# Mutating a nanobody against a Planococcaceae post-transcriptional regulator

Target, a post-transcriptional regulator from Planococcaceae, or possibly one domain of it: MDKGEQALYDKVEMVLDSKVSEFELYHFTTVTKKDLWEFAKVKFWKKKRLDELPLHQIVADLYAISPSTYMSVTQIQQFKSENWFSELKKEDLEQLLNPR

Starting nanobody: EVQLVESGGGLVQPGGSLRLSCAASGFTFITLNSIGWVRRAPGKGEELVARLYLFFGTTYYADSVKGRFTISADISKNTAYLQMNSLRVEDTAVYYCARLRFDVDTEELDVIWGQGTLVTVSS

Backbone model:
């Protein structure tokens, strides 16, 4: 995290604290402020410059991260990761059955 | 620059142990990530050795390493690990770390591979 990004993180840290408390109510105690910040960077800000976003948009985006949305993304991620790894194994099996 | 850097490989005798590390640079491991260790032995294709899905803590191990290898991560240190015990000659390979992240915008997996670390198990 560069100094400009850290300064922005510090400005909105109380929003992240509030979101972590919300997540803890749903028993997601392993999700940290850093997790939520990085999630927002991927979900909302991937192709944007943080210094070009108005502060109120950053706050709104952080508040939009809900435990149910986060859980849905984690489930999709797990499923797609399992498929990706399975295709790697399938390729290895193909090499064994059809040697070159 | 975004990269994974593996370390901890080397020469070890059969029955020995090694702990591989996989440090993230330019990005942070988060609970939404999956981490995998893949190895490539001479004359063989890629084999998924171990996988960890950080949010659920679920793990997978290849049958060839179950009971001997343990995958873990320390998000606070931005590092994943592979503890390899009771090493065998057949475990000789280059070990690669991978991080998988689902991009909700593109609906694709972003994969980052490390450069690999060599593990040689020999008398």
């Amino acid at each position: 995290m560069d100094k400009g990004e850290q300064a922005l993180y510090d400005k909105v840290e109380m929003v992240l604290d509030s979101k972590v408390s919300e997540f803890e109510l749903y028993h997601f105690t392993t999700v940290t402020k850093k997790d939520l910040w990085e999630f927002a960077k991927v979900k909302f800000w991937k192709k944007k410059r943080l210094d070009e976003l108005p502060l109120h948009q950053i706050v709104a985006d952080l508040y939009a991260i809900s435990p149910s949305t986060y859980m849905s993304v984690t489930q999709i991620q797990q499923f797609k990761s399992e498929n990706w790894f399975s295709e790697l194994k399938k390729e290895d099996l193909e090499q064994l059955l059809n040697p070159r | 620059e975004v990269q994974l850097v593996e370390s901890g490989g080397g020469l070890v005798q059969p029955g020995g142990s090694l702990r591989l590390s996989c440090a993230a640079s330019g990005f942070t491991f988060i609970t939404l990530n999956s981490i995998g260790w893949v190895r490539r032995a001479p004359g063989k294709g890629e084999e998924l050795v171990a996988r960890l899905y950080l949010f659920f803590g679920t793990t997978y191990y290849a049958d060839s390493v179950k009971g001997r290898f343990t995958i873990s991560a320390d998000i606070s240190k931005n590092t994943a690990y592979l503890q390899m015990n009771s090493l065998r000659v057949e475990d000789t390979a280059v070990y690669y770390c991978a991080r998988l992240r689902f991009d909700v915008d593109t609906e694709e997996l972003d994969v980052i591979w490390g450069q690999g670390t060599l593990v040689t198990v020999s008398s």

The site is mostly helical. The binder's CDR1 loop lies against target D35, E38, F39 and Y70, CDR2 covers M71, T74 and Q78, and CDR3 spans K46, V73, Q77 and K80. Binder framework residues meet target W84 and F85. Both chains are numbered sequentially, without an antibody scheme.

All structures and effects here are predicted, and none is measured. Each mutant is made from and compared with the baseline, the best design so far.

## L100A

L100A, in CDR3, scores below the baseline and is dropped. Leucine rests against target S81, W84 and F85 while its backbone hydrogen-bonds to Q77. The mutant cannot be placed reliably, so the loss of hydrophobic packing is only a plausible explanation.

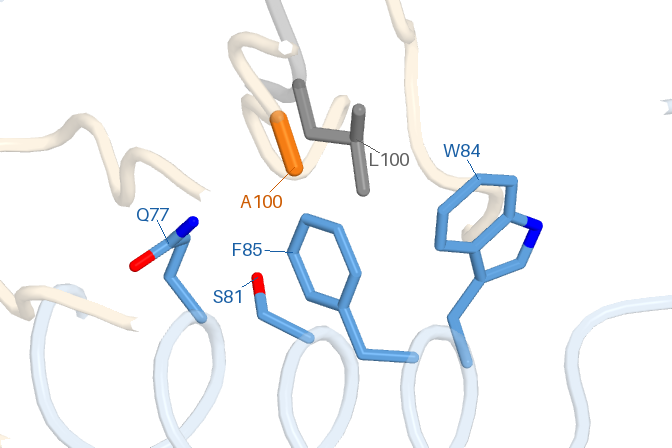
L100A near target Q77, S81, W84 and F85, with the old side chain gray, the new one orange and target residues blue. Each close-up shows one of several predicted models, with close polar atoms joined by dashes; a bond that most other predictions lack is treated as absent in the text.

## L32I

L32I, in CDR1, ranks about level with the baseline, so leucine stays. Both isomers touch target F39, Y70 and T74 and make a backbone hydrogen bond to Q77. Isoleucine misses target V73, and binder F102 loses its backbone bond to Q77, at no evident cost.

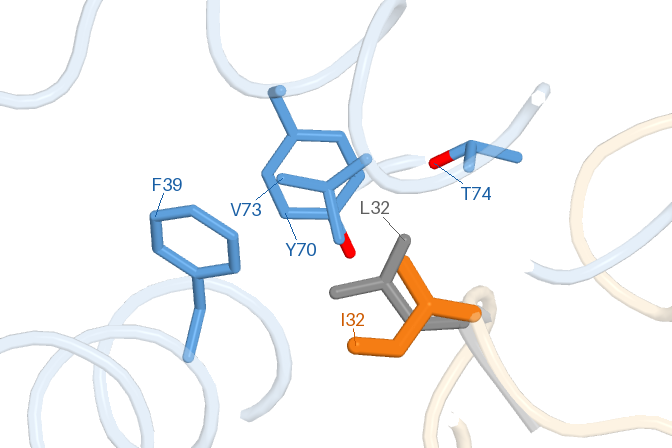
L32I among target F39, Y70, V73 and T74.

## T31S

The predicted effect of T31S, in CDR1, is neutral, and threonine remains. Serine preserves the hydrogen bond to target Y70 and the backbone bond to D35, but no longer packs against D35. Threonine's methyl group therefore seems dispensable.

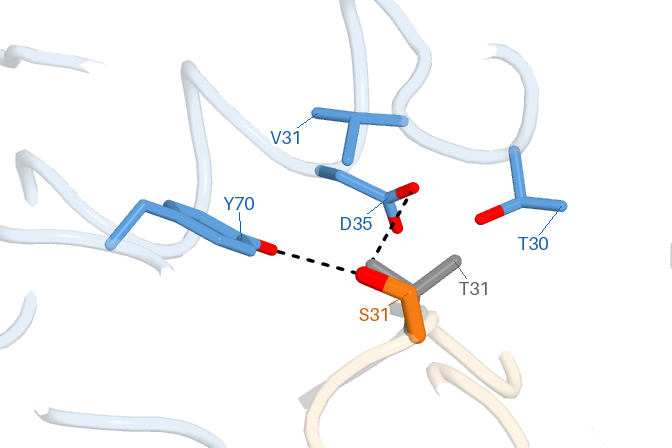
T31S beside target D35 and Y70.

## I30F

I30F, in CDR1, is predicted to strengthen binding and becomes the baseline. Isoleucine touches target D35 and E38. Phenylalanine keeps those contacts and extends to F39 and V42, so its larger ring probably helps by covering nonpolar surface farther along the helix.

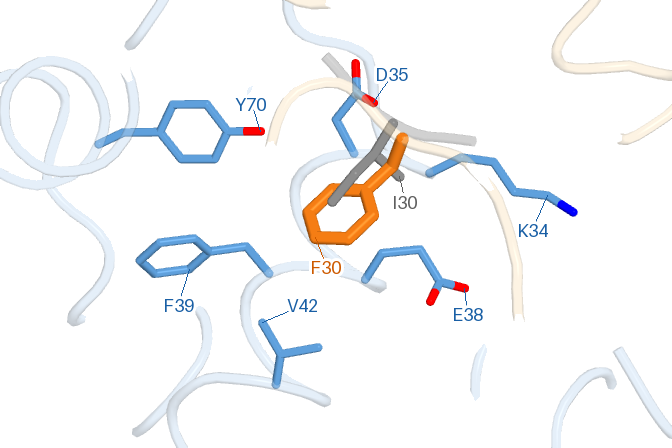
I30F beside target D35, E38, F39 and V42.

## F55N

With F55N, in CDR2, computed binding goes down sharply, and the mutation is discarded. The ring lies among target V31, Y70, M71 and T74, whereas asparagine reaches only T74. A short polar amide appears unable to fill this largely hydrophobic patch. Binder T31 also loses its backbone bond to target D35.

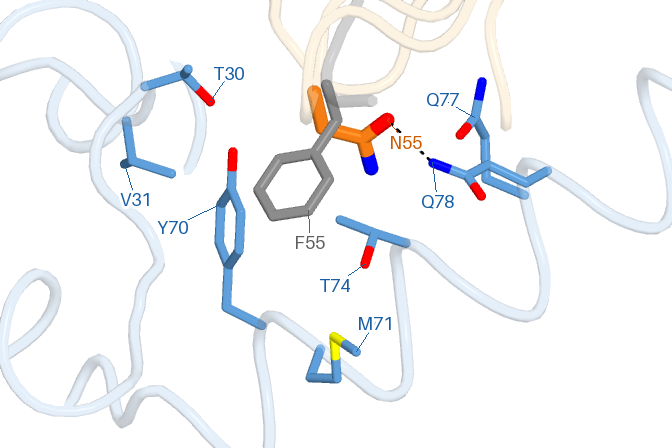
F55N near target V31, Y70, M71 and T74.

## F30Y

F30Y ranks worse than the baseline, which keeps phenylalanine. Tyrosine still meets target D35 and E38 but loses F39 and V42. Its hydroxyl may be hard to bury against these nonpolar residues, which suggests that an aromatic ring alone is not enough.

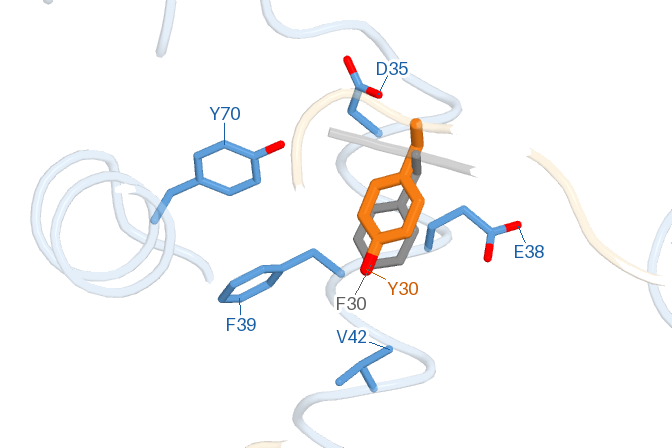
F30Y with target D35, E38, F39 and V42.

## F55T

F55T scores far below the baseline and is set aside. Like asparagine, threonine retains target T74 but gives up V31, Y70 and M71. The similar results from differently shaped polar residues point to a need for hydrophobic bulk.

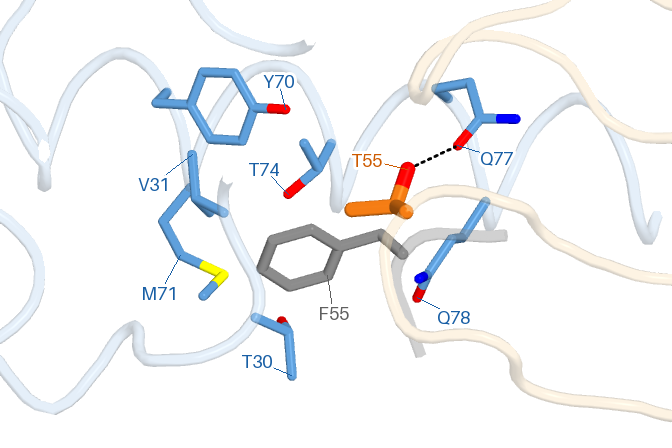
F55T near target V31, Y70, M71 and T74.

## V104F

V104F, in CDR3, has a positive predicted effect and joins I30F in the baseline. Valine touches only target V73 at this stage, while phenylalanine also reaches F39, V42 and K43. The ring likely extends the packing on the patch that binder F30 already contacts.

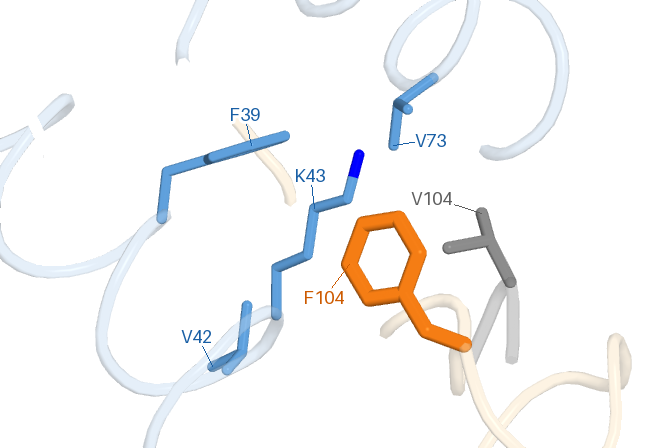
V104F among target F39, V42, K43 and V73.

## E107L

Computed binding is essentially unchanged by E107L, in CDR3, so glutamate stays. Either residue hydrogen-bonds to target K80 through its backbone, an interaction that needs no particular side chain. Leucine finds no target surface to pack against.

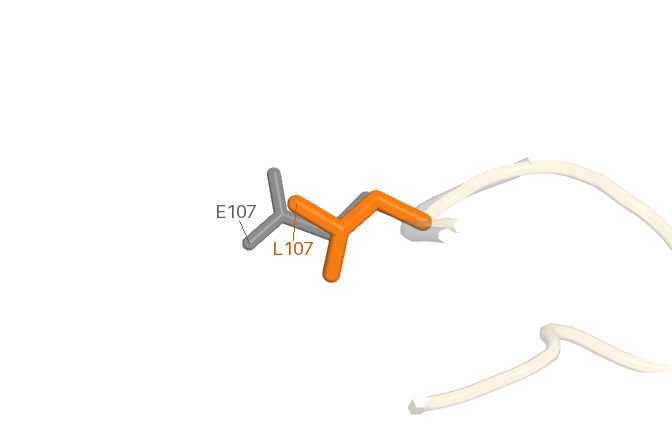
E107L, with no target residue near enough to be drawn.

## E108Y

E108Y, in CDR3, scores about the same as the baseline and is not adopted. Glutamate forms a salt bridge with target K80, whereas tyrosine makes no lasting contact. The bridge apparently contributes little, as is common when water competes for charged groups.

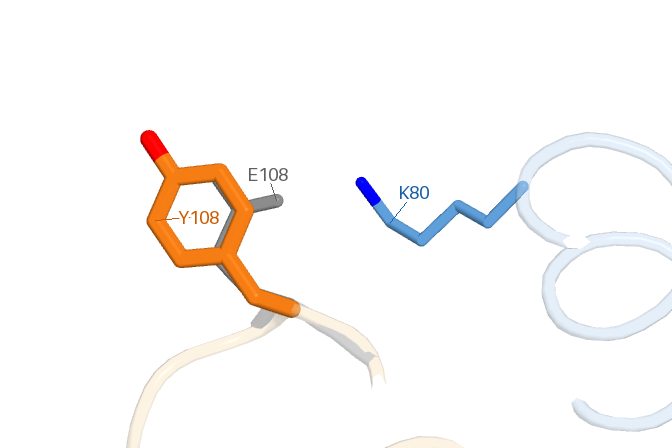
E108Y beside target K80.

## T28S

T28S, in CDR1, is predicted to leave binding much as it is, and threonine is retained. Both residues lie against target E38, so the smaller serine seems sufficient for this contact.

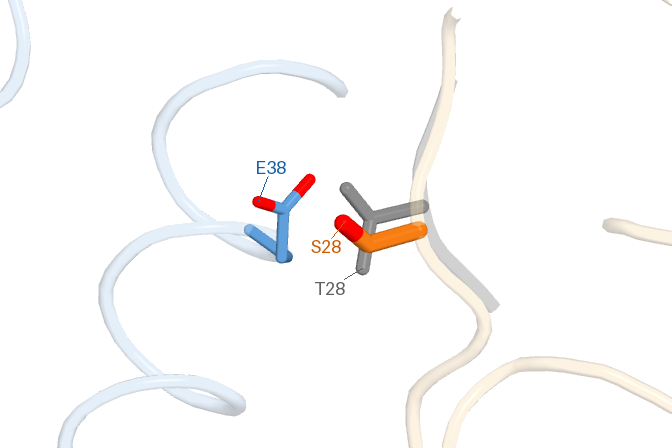
T28S beside target E38.

## F30N

F30N is predicted to weaken binding greatly, so phenylalanine remains. Asparagine only grazes target D35 and E38 and leaves F39 and V42 altogether. Of the residues tried here, only phenylalanine reaches that nonpolar pair, suggesting that both size and hydrophobicity matter.

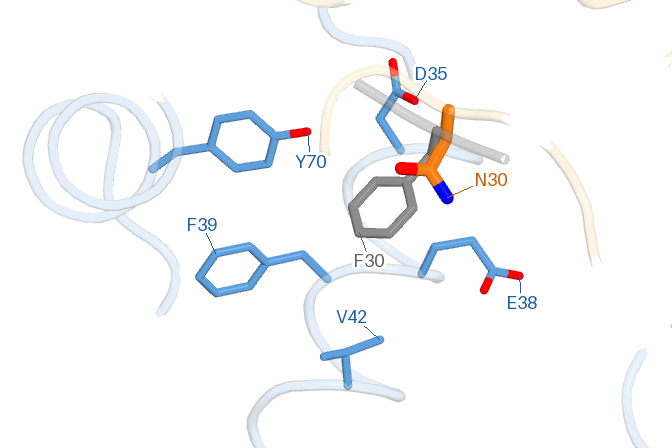
F30N with target D35, E38, F39 and V42.

## D103E

D103E, in CDR3, makes no appreciable difference to the ranking, and aspartate stays. The longer glutamate preserves the salt bridge to target K46 and adds packing against it, while binder D105 loses its own bridge to that lysine. These changes may offset each other.

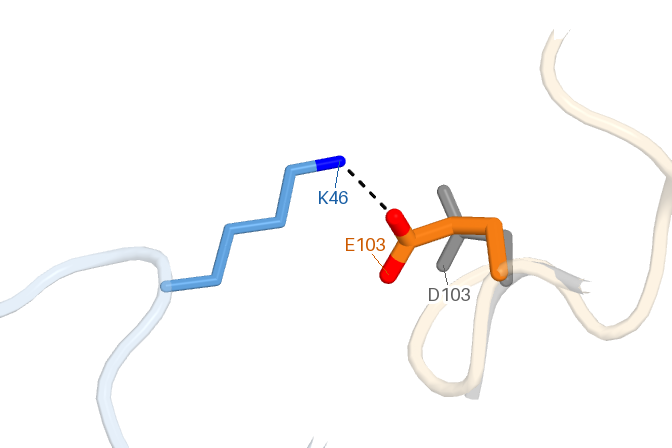
D103E beside target K46.

## R101K

For R101K, in CDR3, the predicted effect is negative, and arginine is kept. Arginine packs against target V42 despite lying near the like charge of K46. Lysine merely brushes V42 and Q77. Since both side chains are positive, arginine's greater reach and flat guanidinium group probably make the difference.

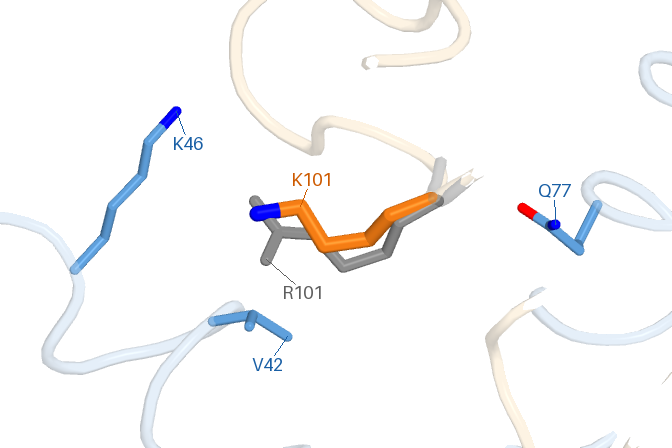
R101K near target V42, K46 and Q77.

## Y53Q

Computed binding goes up with Y53Q, in CDR2, and the mutant becomes the baseline. Tyrosine hydrogen-bonds to the backbone of target T74 and packs against T74, Q77 and Q78. Glutamine leaves T74, hydrogen-bonds to Q77 and still touches Q78. Nearby, binder T58 gains a hydrogen bond to target Q78, and binder F56 gains contact with Q75. A flexible amide may suit this glutamine-rich surface better than a bulky ring.

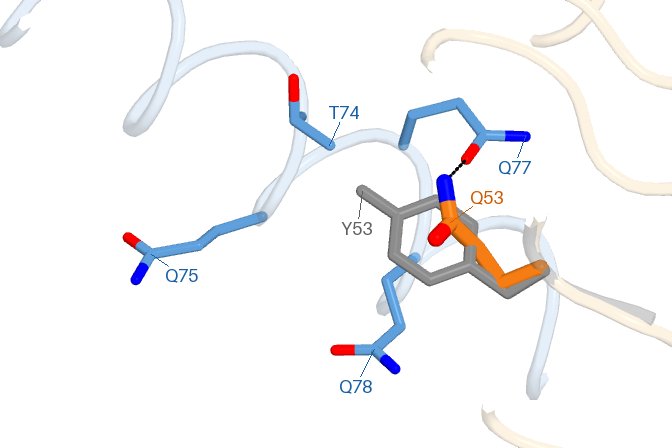
Y53Q among target T74, Q75, Q77 and Q78.

## F104V

F104V ranks far worse than the baseline, so phenylalanine stays. Valine touches target K43 and V73 but falls short of F39 and V42, and binder R101 also loses contact with V42. The reversion supports the inference that the ring's value lies in reaching this patch.

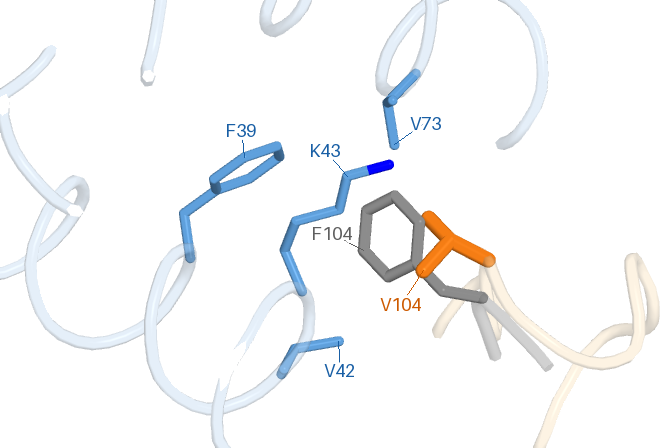
F104V among target F39, V42, K43 and V73.

## I30F + Y53Q + V104F

The best design carries I30F + Y53Q + V104F. It ranks far better than the starting nanobody, and its interface is predicted with confidence.

Final sequence: EVQLVESGGGLVQPGGSLRLSCAASGFTFFTLNSIGWVRRAPGKGEELVARLQLFFGTTYYADSVKGRFTISADISKNTAYLQMNSLRVEDTAVYYCARLRFDFDTEELDVIWGQGTLVTVSS

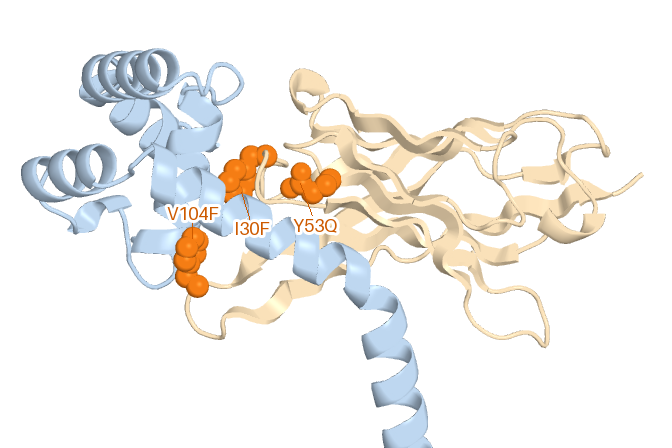
The final complex, with the target pale blue, the binder pale orange and the side chains of I30F + Y53Q + V104F as orange spheres.

## What this target wants from a binder

The predictions favor phenylalanine at binder positions 30 and 104, where both rings meet target F39 and V42, and at 55, against target V31, M71 and T74. They prefer leucine to alanine at binder position 100, beside target W84, and arginine to lysine at 101. Facing the polar target residues Q77 and Q78, they favor glutamine over tyrosine at binder position 53.

Binder positions 28, 31, 32 and 103 tolerate the conservative mutations tried, and 107 and 108 each accept the loss of a charge, though none of these brings a predicted gain. The changes to avoid are small polar residues at 30 or 55, tyrosine at 30, and shorter side chains at 100, 101 or 104.